# Designing a nanobody against a putative pterin-4-alpha-carbinolamine dehydratase

The target, a putative pterin-4-alpha-carbinolamine dehydratase: MPQDAKLSAEEIAHALEPLPGWEVKAGKLHKEYRFPDFSRAMGFMVTSAFAIEAMNHHPEWCNVYNRVTVELISHDVGGITRRDVRLAAKLEETAQKML

The starting nanobody, numbered sequentially along its chain: EVQLQASGGGFVQPGGSLRLSCAASGYTDSFLYIGWFRQAPGKEREFVSAIFVVGGPVTYYADSVKGRFTISRDNSKNTVYLQMNSLRAEDTATYYCAPTNSPYSNRPLGGSDYWGQGTQVTVSS

All structures and binding outcomes here are computed predictions, not measurements.

## CDR1 and CDR3 around target R82

Trial 1 makes S30T+N101L in the starting design, our running best. Binder S30 forms a backbone hydrogen bond to target R82, and binder N101 lies against target L7, E11 and R82. How would the pair change predicted engagement?

Result: It leaves engagement about the same, so neither mutation is kept. T30 preserves the bond, which needs no particular side chain, while L101 retains target L7 and R82 but loses E11.

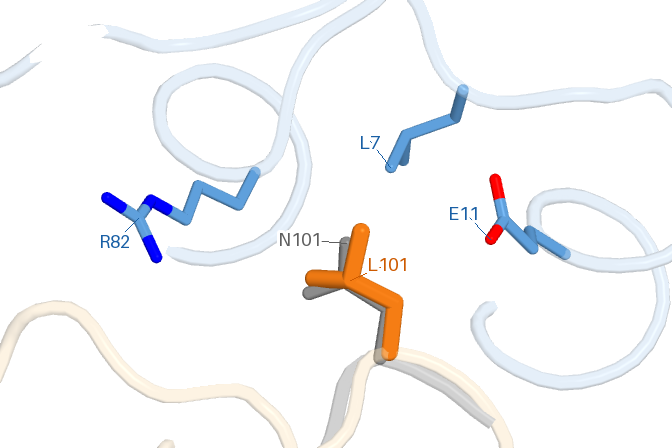
N101L beside target L7, E11 and R82, with the old side chain gray, the new one orange and target residues blue. Throughout, dashed lines are the polar contacts of just the one model drawn; the discussion ignores those that don't recur across predictions.

Trial 2 is N101L+L109P, both in CDR3, where the old residues each touch target R82. Is this variant predicted to bind less well than the running best?

Result: No, comparable binding is predicted, and the start stays. L101 again gives up target E11, and P109 only grazes R82.

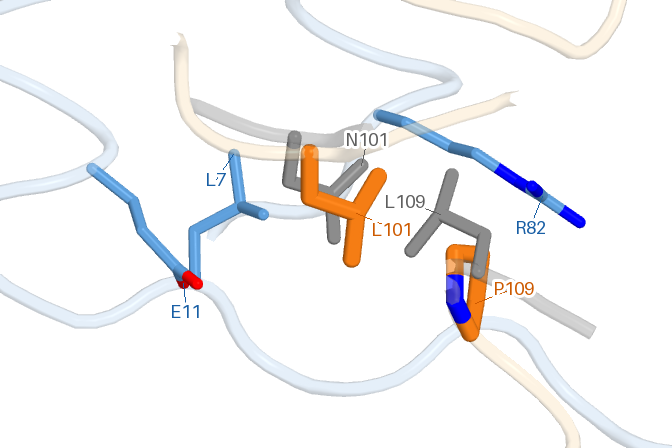
N101L+L109P with target L7, E11 and R82.

## The loops facing target H14, P18 and R82

Trial 3 tries S30D+Y104L. Binder S30 bonds to target R82, and the ring of binder Y104 rests on target H14. Is this predicted to harm or help the complex?

Result: Harmful. The variant has no reliable placement on the target. Leucine may replace a flat ring poorly against histidine, but either mutation could be responsible.

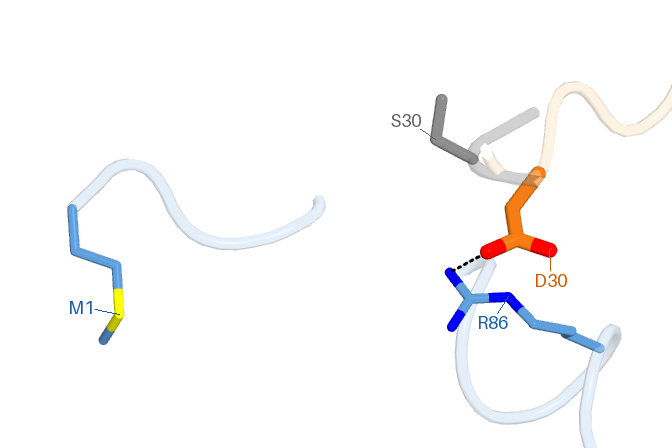
S30D with target M1 and R86.

Trial 4 is V58I+Y104K. V58, in CDR2, touches target P18, and binder Y104 meets target H14. What happens to modelled engagement?

Result: It weakens, and the binding position becomes uncertain. Both replacements of Y104 accompany losses, hinting that the ring is useful here, though neither comes alone.

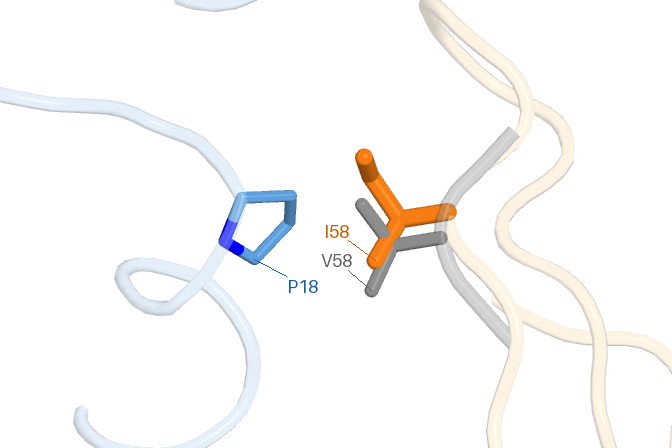
V58I beside target P18.

Trial 5 puts G55N+V58S into CDR2. G55 brushes target A89, and V58 sits against target P18. Should we expect this variant to bind less well?

Result: Yes, much weaker binding is predicted, with no dependable docking. Serine offers proline less nonpolar surface, and asparagine may crowd a spot suited to glycine.

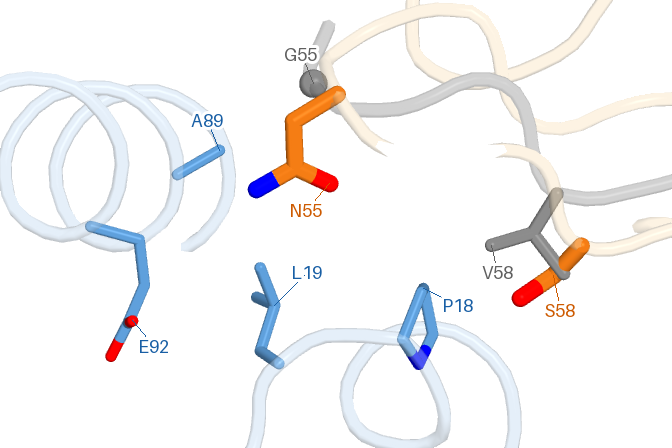
G55N+V58S with target P18, L19, A89 and E92.

Trial 6 combines S30D+F52G. Binder S30 bonds to target R82, and binder F52 leans on target P18. Does the prediction show harm or help?

Result: Harm, again without a trustworthy arrangement. Removing the ring plausibly leaves a gap beside the proline, although S30D is also present, as in trial 3.

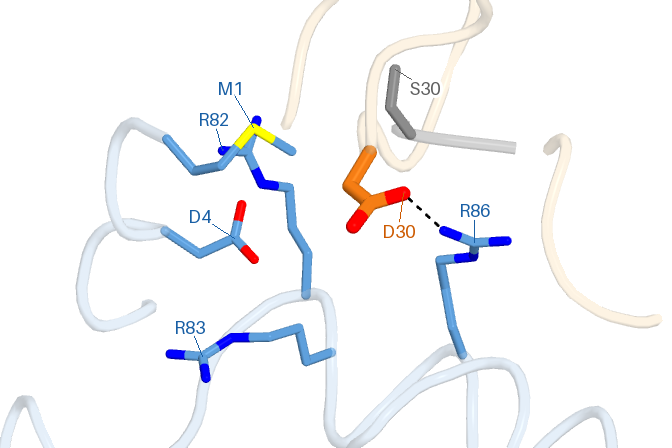
S30D with target M1, D4, R82, R83 and R86.

## Around target P2, R86 and A89

Trial 7 makes S30T+G56T+G110D. Binder S30 has its backbone bond to target R82, while neither glycine touches the target steadily. How would predicted engagement change?

Result: It strengthens, and this becomes the running best. T30 keeps the bond, T56 lightly touches target P18, and D110 just reaches target P2. Such faint additions hardly explain the gain, and no single mutation can be credited.

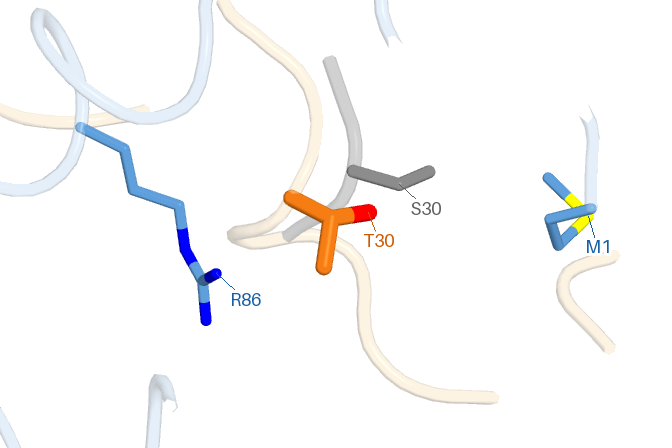
S30T with target M1 and R86.

Trial 8 is V54S+G55V+N101K. Binder V54 now contacts target R86 and A89, binder G55 skims A89, and binder N101 meets target L7 and E11. Would one anticipate a drop in predicted binding?

Result: Yes, far weaker binding is predicted, and no convincing complex forms. Serine sheds nonpolar surface, valine adds bulk at a glycine, and lysine brings positive charge near target R82. Any of these might contribute.

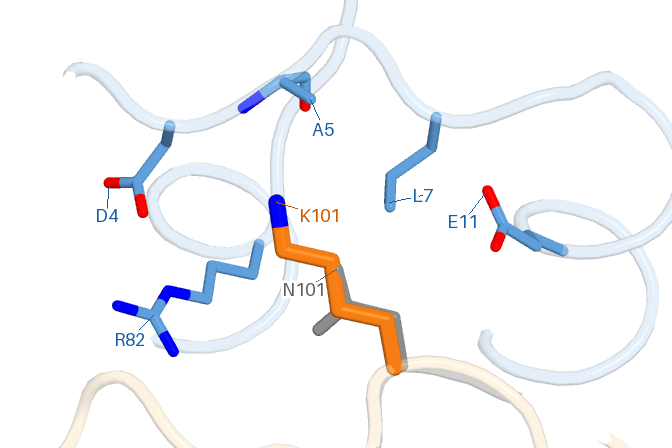
N101K, with the variant laid onto the earlier design's pose, near target D4, A5, L7, E11 and R82.

Trial 9 lengthens three side chains with D29E+T30Q+V54I. Binder D29 makes a salt bridge and a backbone hydrogen bond with target R86. Binder T30 bonds to target R82, and binder V54 touches target R86 and A89. Is the computed effect harmful or helpful?

Result: Harmful. E29 loses both bonds and scarcely reaches target R86, Q30 keeps its bond, and I54 trades target A89 for V85. Glutamate has aspartate's charge, so reach and geometry probably matter here.

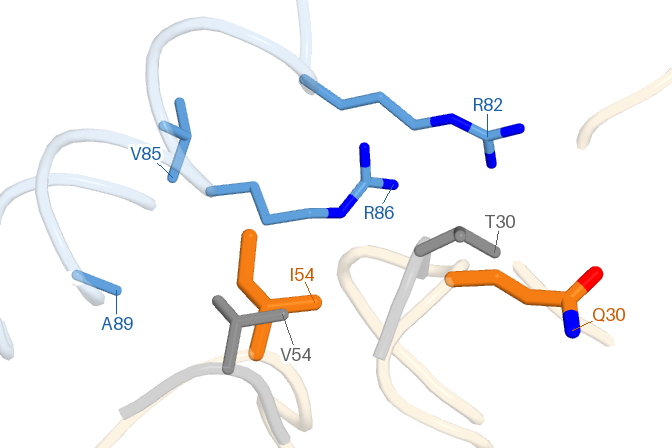
V54I+T30Q with target R82, V85, R86 and A89.

## The patch around target L7 and V85

Trial 10 tries L32I+N101L. Binder L32 lies against target R82 and V85, and binder N101 against target L7 and E11. What does this do to predicted engagement?

Result: It weakens greatly, leaving the nanobody without a settled position. Isoleucine branches closer to the backbone than leucine and might fit differently, but no contacts are available to confirm this.

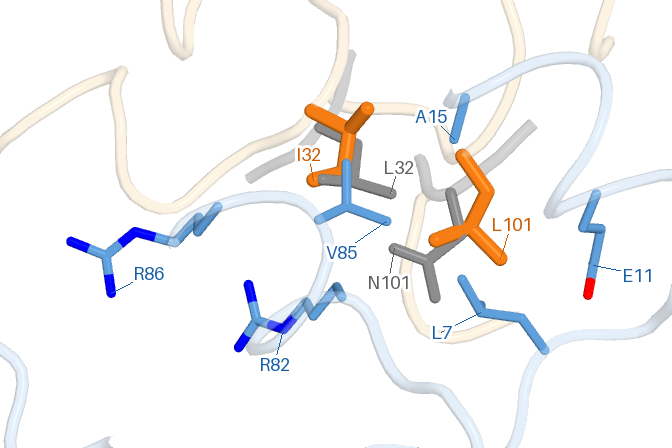
L32I+N101L with target L7, E11, A15, R82, V85 and R86.

Trial 11 returns to N101L+L109P, now alongside T30, T56 and D110. Binder N101 touches target L7 and E11, while binder L109 only grazes target R82. Should we expect poorer binding than the running best?

Result: No, better binding is expected, and both mutations are carried forward. L101 lies against target L7 and R82, and P109 settles onto R82. Binder R107 gains contact with target E11 and a hydrogen bond to the K6 backbone, while binder Y33 bonds to the backbone of target A15. The same pair was neutral in trial 2, so context matters. Perhaps proline stiffens CDR3 in a shape that helps only with its new neighbors.

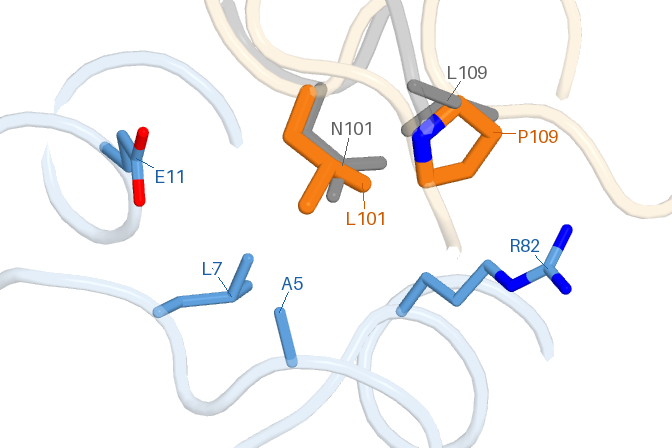
N101L+L109P with target A5, L7, E11 and R82.

Trial 12 is G55D+S112L. Binder G55 brushes target A89, and binder S112 has no stable contact. Is this predicted to harm or help?

Result: It is very harmful. L112 reaches target P2, but D55 sits near target E93, where like charges probably repel. Binder Y33, F52 and L101 lose contacts with target A15, V85 and R82, respectively. Three different replacements of G55 have now accompanied large losses, suggesting little tolerance for a side chain, though each had partners.

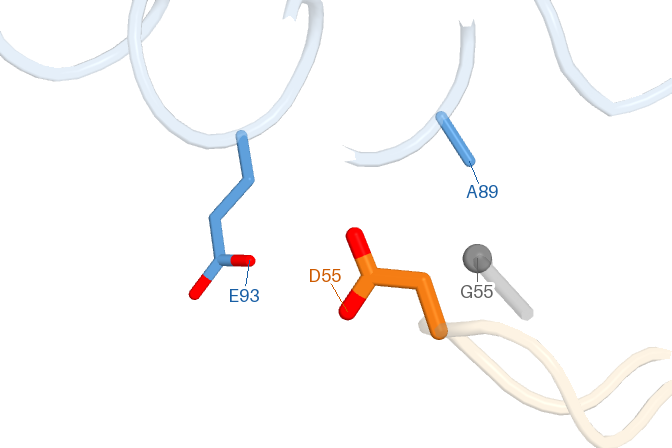
G55D near target A89 and E93.

Trial 13 makes L32I+D113N. Binder L32 now spans target L7, R82 and V85, while binder D113 has no lasting contact. How would modelled engagement change?

Result: It strengthens, giving a new running best. I32 keeps target R82 and V85, and N113 remains uninvolved. Binder P109 gains a backbone-to-backbone hydrogen bond with target A5, although binder L101 loses target R82 and binder D110 nears the like-charged target D4. The benefit may be indirect, through the seating of CDR3. I32 and L101, which fared badly in trial 10, are compatible in this setting.

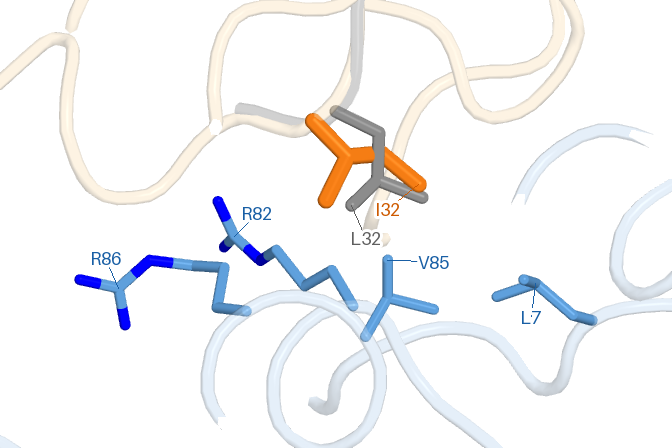
L32I with target L7, R82, V85 and R86.

Trial 14 tries T30W+I32V in CDR1. T30 now has both a backbone bond and a second hydrogen bond to target R82, and I32 touches target R82 and V85. Would one anticipate a fall in computed binding strength?

Result: Yes, a large drop is predicted. W30 rests on target R82 without either bond, and V32 shifts from R82 to R86. The bulky ring may displace the loop, while the shorter valine may fill its space less well.

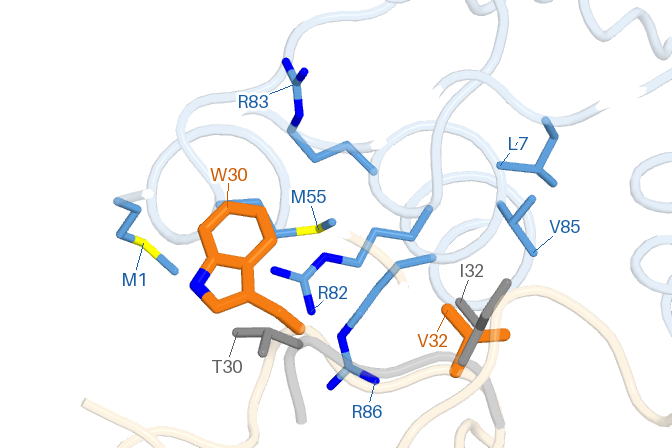
I32V+T30W with target M1, L7, M55, R82, R83, V85 and R86.

## Around target H14, E11 and R82

Trial 15 is the single mutation Y33H. Binder Y33 hydrogen-bonds to the backbone of target H14. Is histidine predicted to harm or help?

Result: It is harmful. H33 loses the bond and makes only glancing contact with target A15. The shorter, polar ring seems to offer little in exchange.

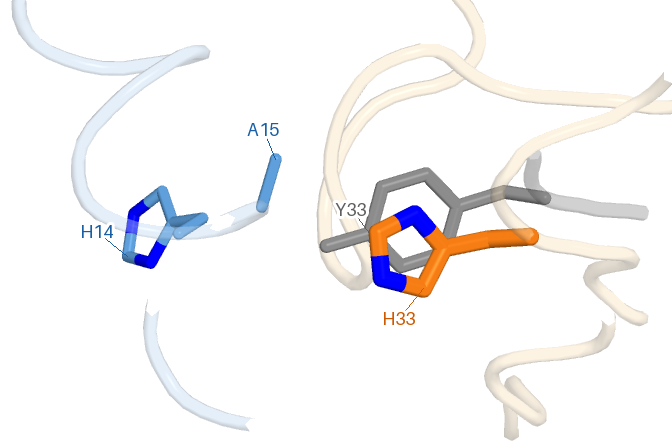
Y33H beside target H14 and A15.

Trial 16 makes two reversions, I32L+D110G. Binder I32 touches target R82 and V85. Binder D110 touches target P2, sits near D4 and now forms a salt bridge with R82. What happens to predicted engagement?

Result: It weakens. Binder L32 regains target L7 and binder L101 regains R82, but G110 holds nothing. The bonds from binder Y33 to target H14 and binder P109 to target A5 also disappear. The salt bridge may be worth more than the nearby repulsion costs, though the two mutations cannot be separated.

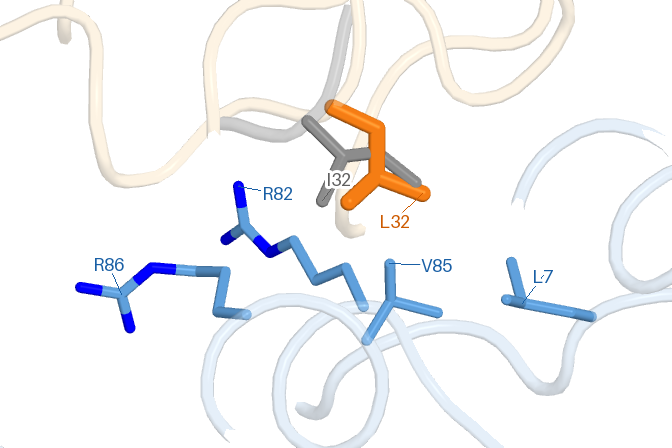
I32L with target L7, R82, V85 and R86.

Trial 17 is Y33M, again replacing the tyrosine bonded to the backbone of target H14. Should we expect this variant to bind less well?

Result: No, better binding is expected, and it becomes the running best. M33 itself has no steady target contact. Instead, binder F52 gains target H14 and A15, and binder T56 forms a backbone-to-backbone bond with target P18. Binder V54 loses target R86, and binder Y104 leaves H14. Since histidine also gave up the tyrosine's bond, that loss alone cannot decide the outcome. Flexible, nonpolar methionine may let CDR2 settle in a way that neither ring allows.

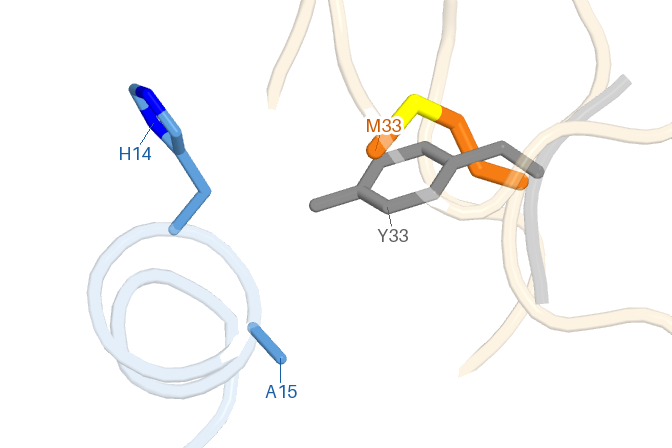
Y33M beside target H14 and A15.

Trial 18 combines F31Y+S102V+R107D. Binder F31 skims target R82 and R86, and binder S102 touches target E11. Binder R107 lies against E11, forms a salt bridge with it and bonds to the backbone of target K6. Is the computed effect harmful or helpful?

Result: Strongly harmful. D107 loses its hold, V102 moves to target E10 and H14, and Y31 only brushes target R86. Binder L101 gains target E11 and R82, but binder P109 loses A5 and R82, and binder D110 loses P2. Reversing the charge opposite target E11 is a likely cause, though it is not isolated.

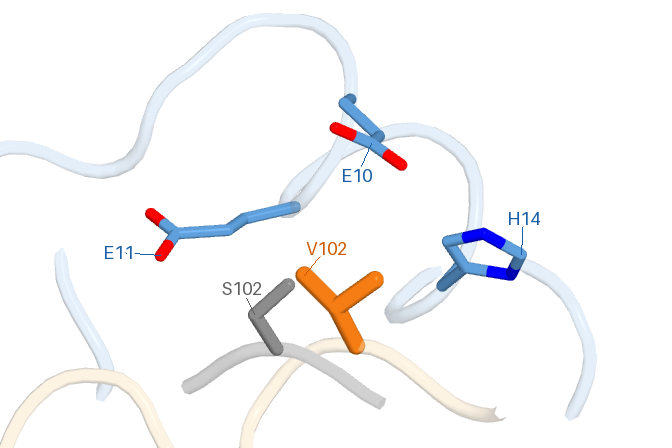
S102V with target E10, E11 and H14.

## The whole interface

The overall best is the trial 17 design, carrying S30T+L32I+Y33M+G56T+N101L+L109P+G110D+D113N. Its modelled interface is confident, and it is predicted to bind far better than the start.

Its sequence: EVQLQASGGGFVQPGGSLRLSCAASGYTDTFIMIGWFRQAPGKEREFVSAIFVVGTPVTYYADSVKGRFTISRDNSKNTVYLQMNSLRAEDTATYYCAPTLSPYSNRPPDGSNYWGQGTQVTVSS

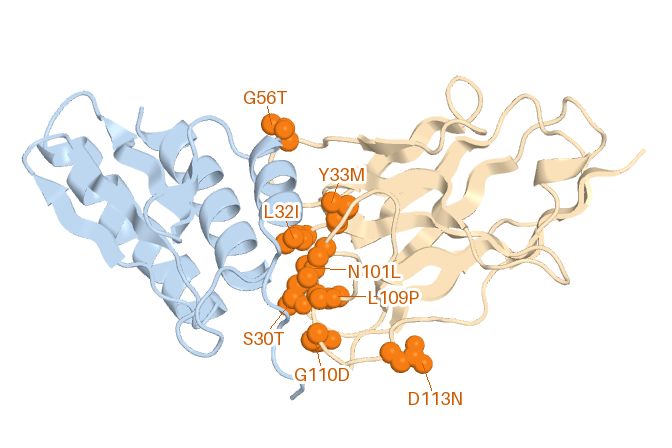
The final complex, with the target pale blue, the binder pale orange and side chains that differ from the start as orange spheres.

What does this target want? Along its R82–A89 helix, the predictions favor short polar binder residues, D29 and T30, for hydrogen bonds to R86 and R82, with nonpolar I32 and V54 against V85 and A89. Around target H14–P18, they favor an aromatic F52, compact P103 and V58, a backbone bond from T56, and Y60 bonded to target E17. Methionine is preferred behind these contacts at binder position 33.

In CDR3, the predictions favor L101 against target L7, small S102 beside target E11, and P109 bonded to the backbone of target A5. They also favor opposite charges, with binder R107 facing target E11 and binder D110 facing target R82.

They disfavor variants that replace binder G55, strip F52 or V58 of nonpolar surface, lengthen positions 29 and 30, or put an acid at 107. Most of these lessons come from combined mutations, and the same pair can be neutral in one design and helpful in another.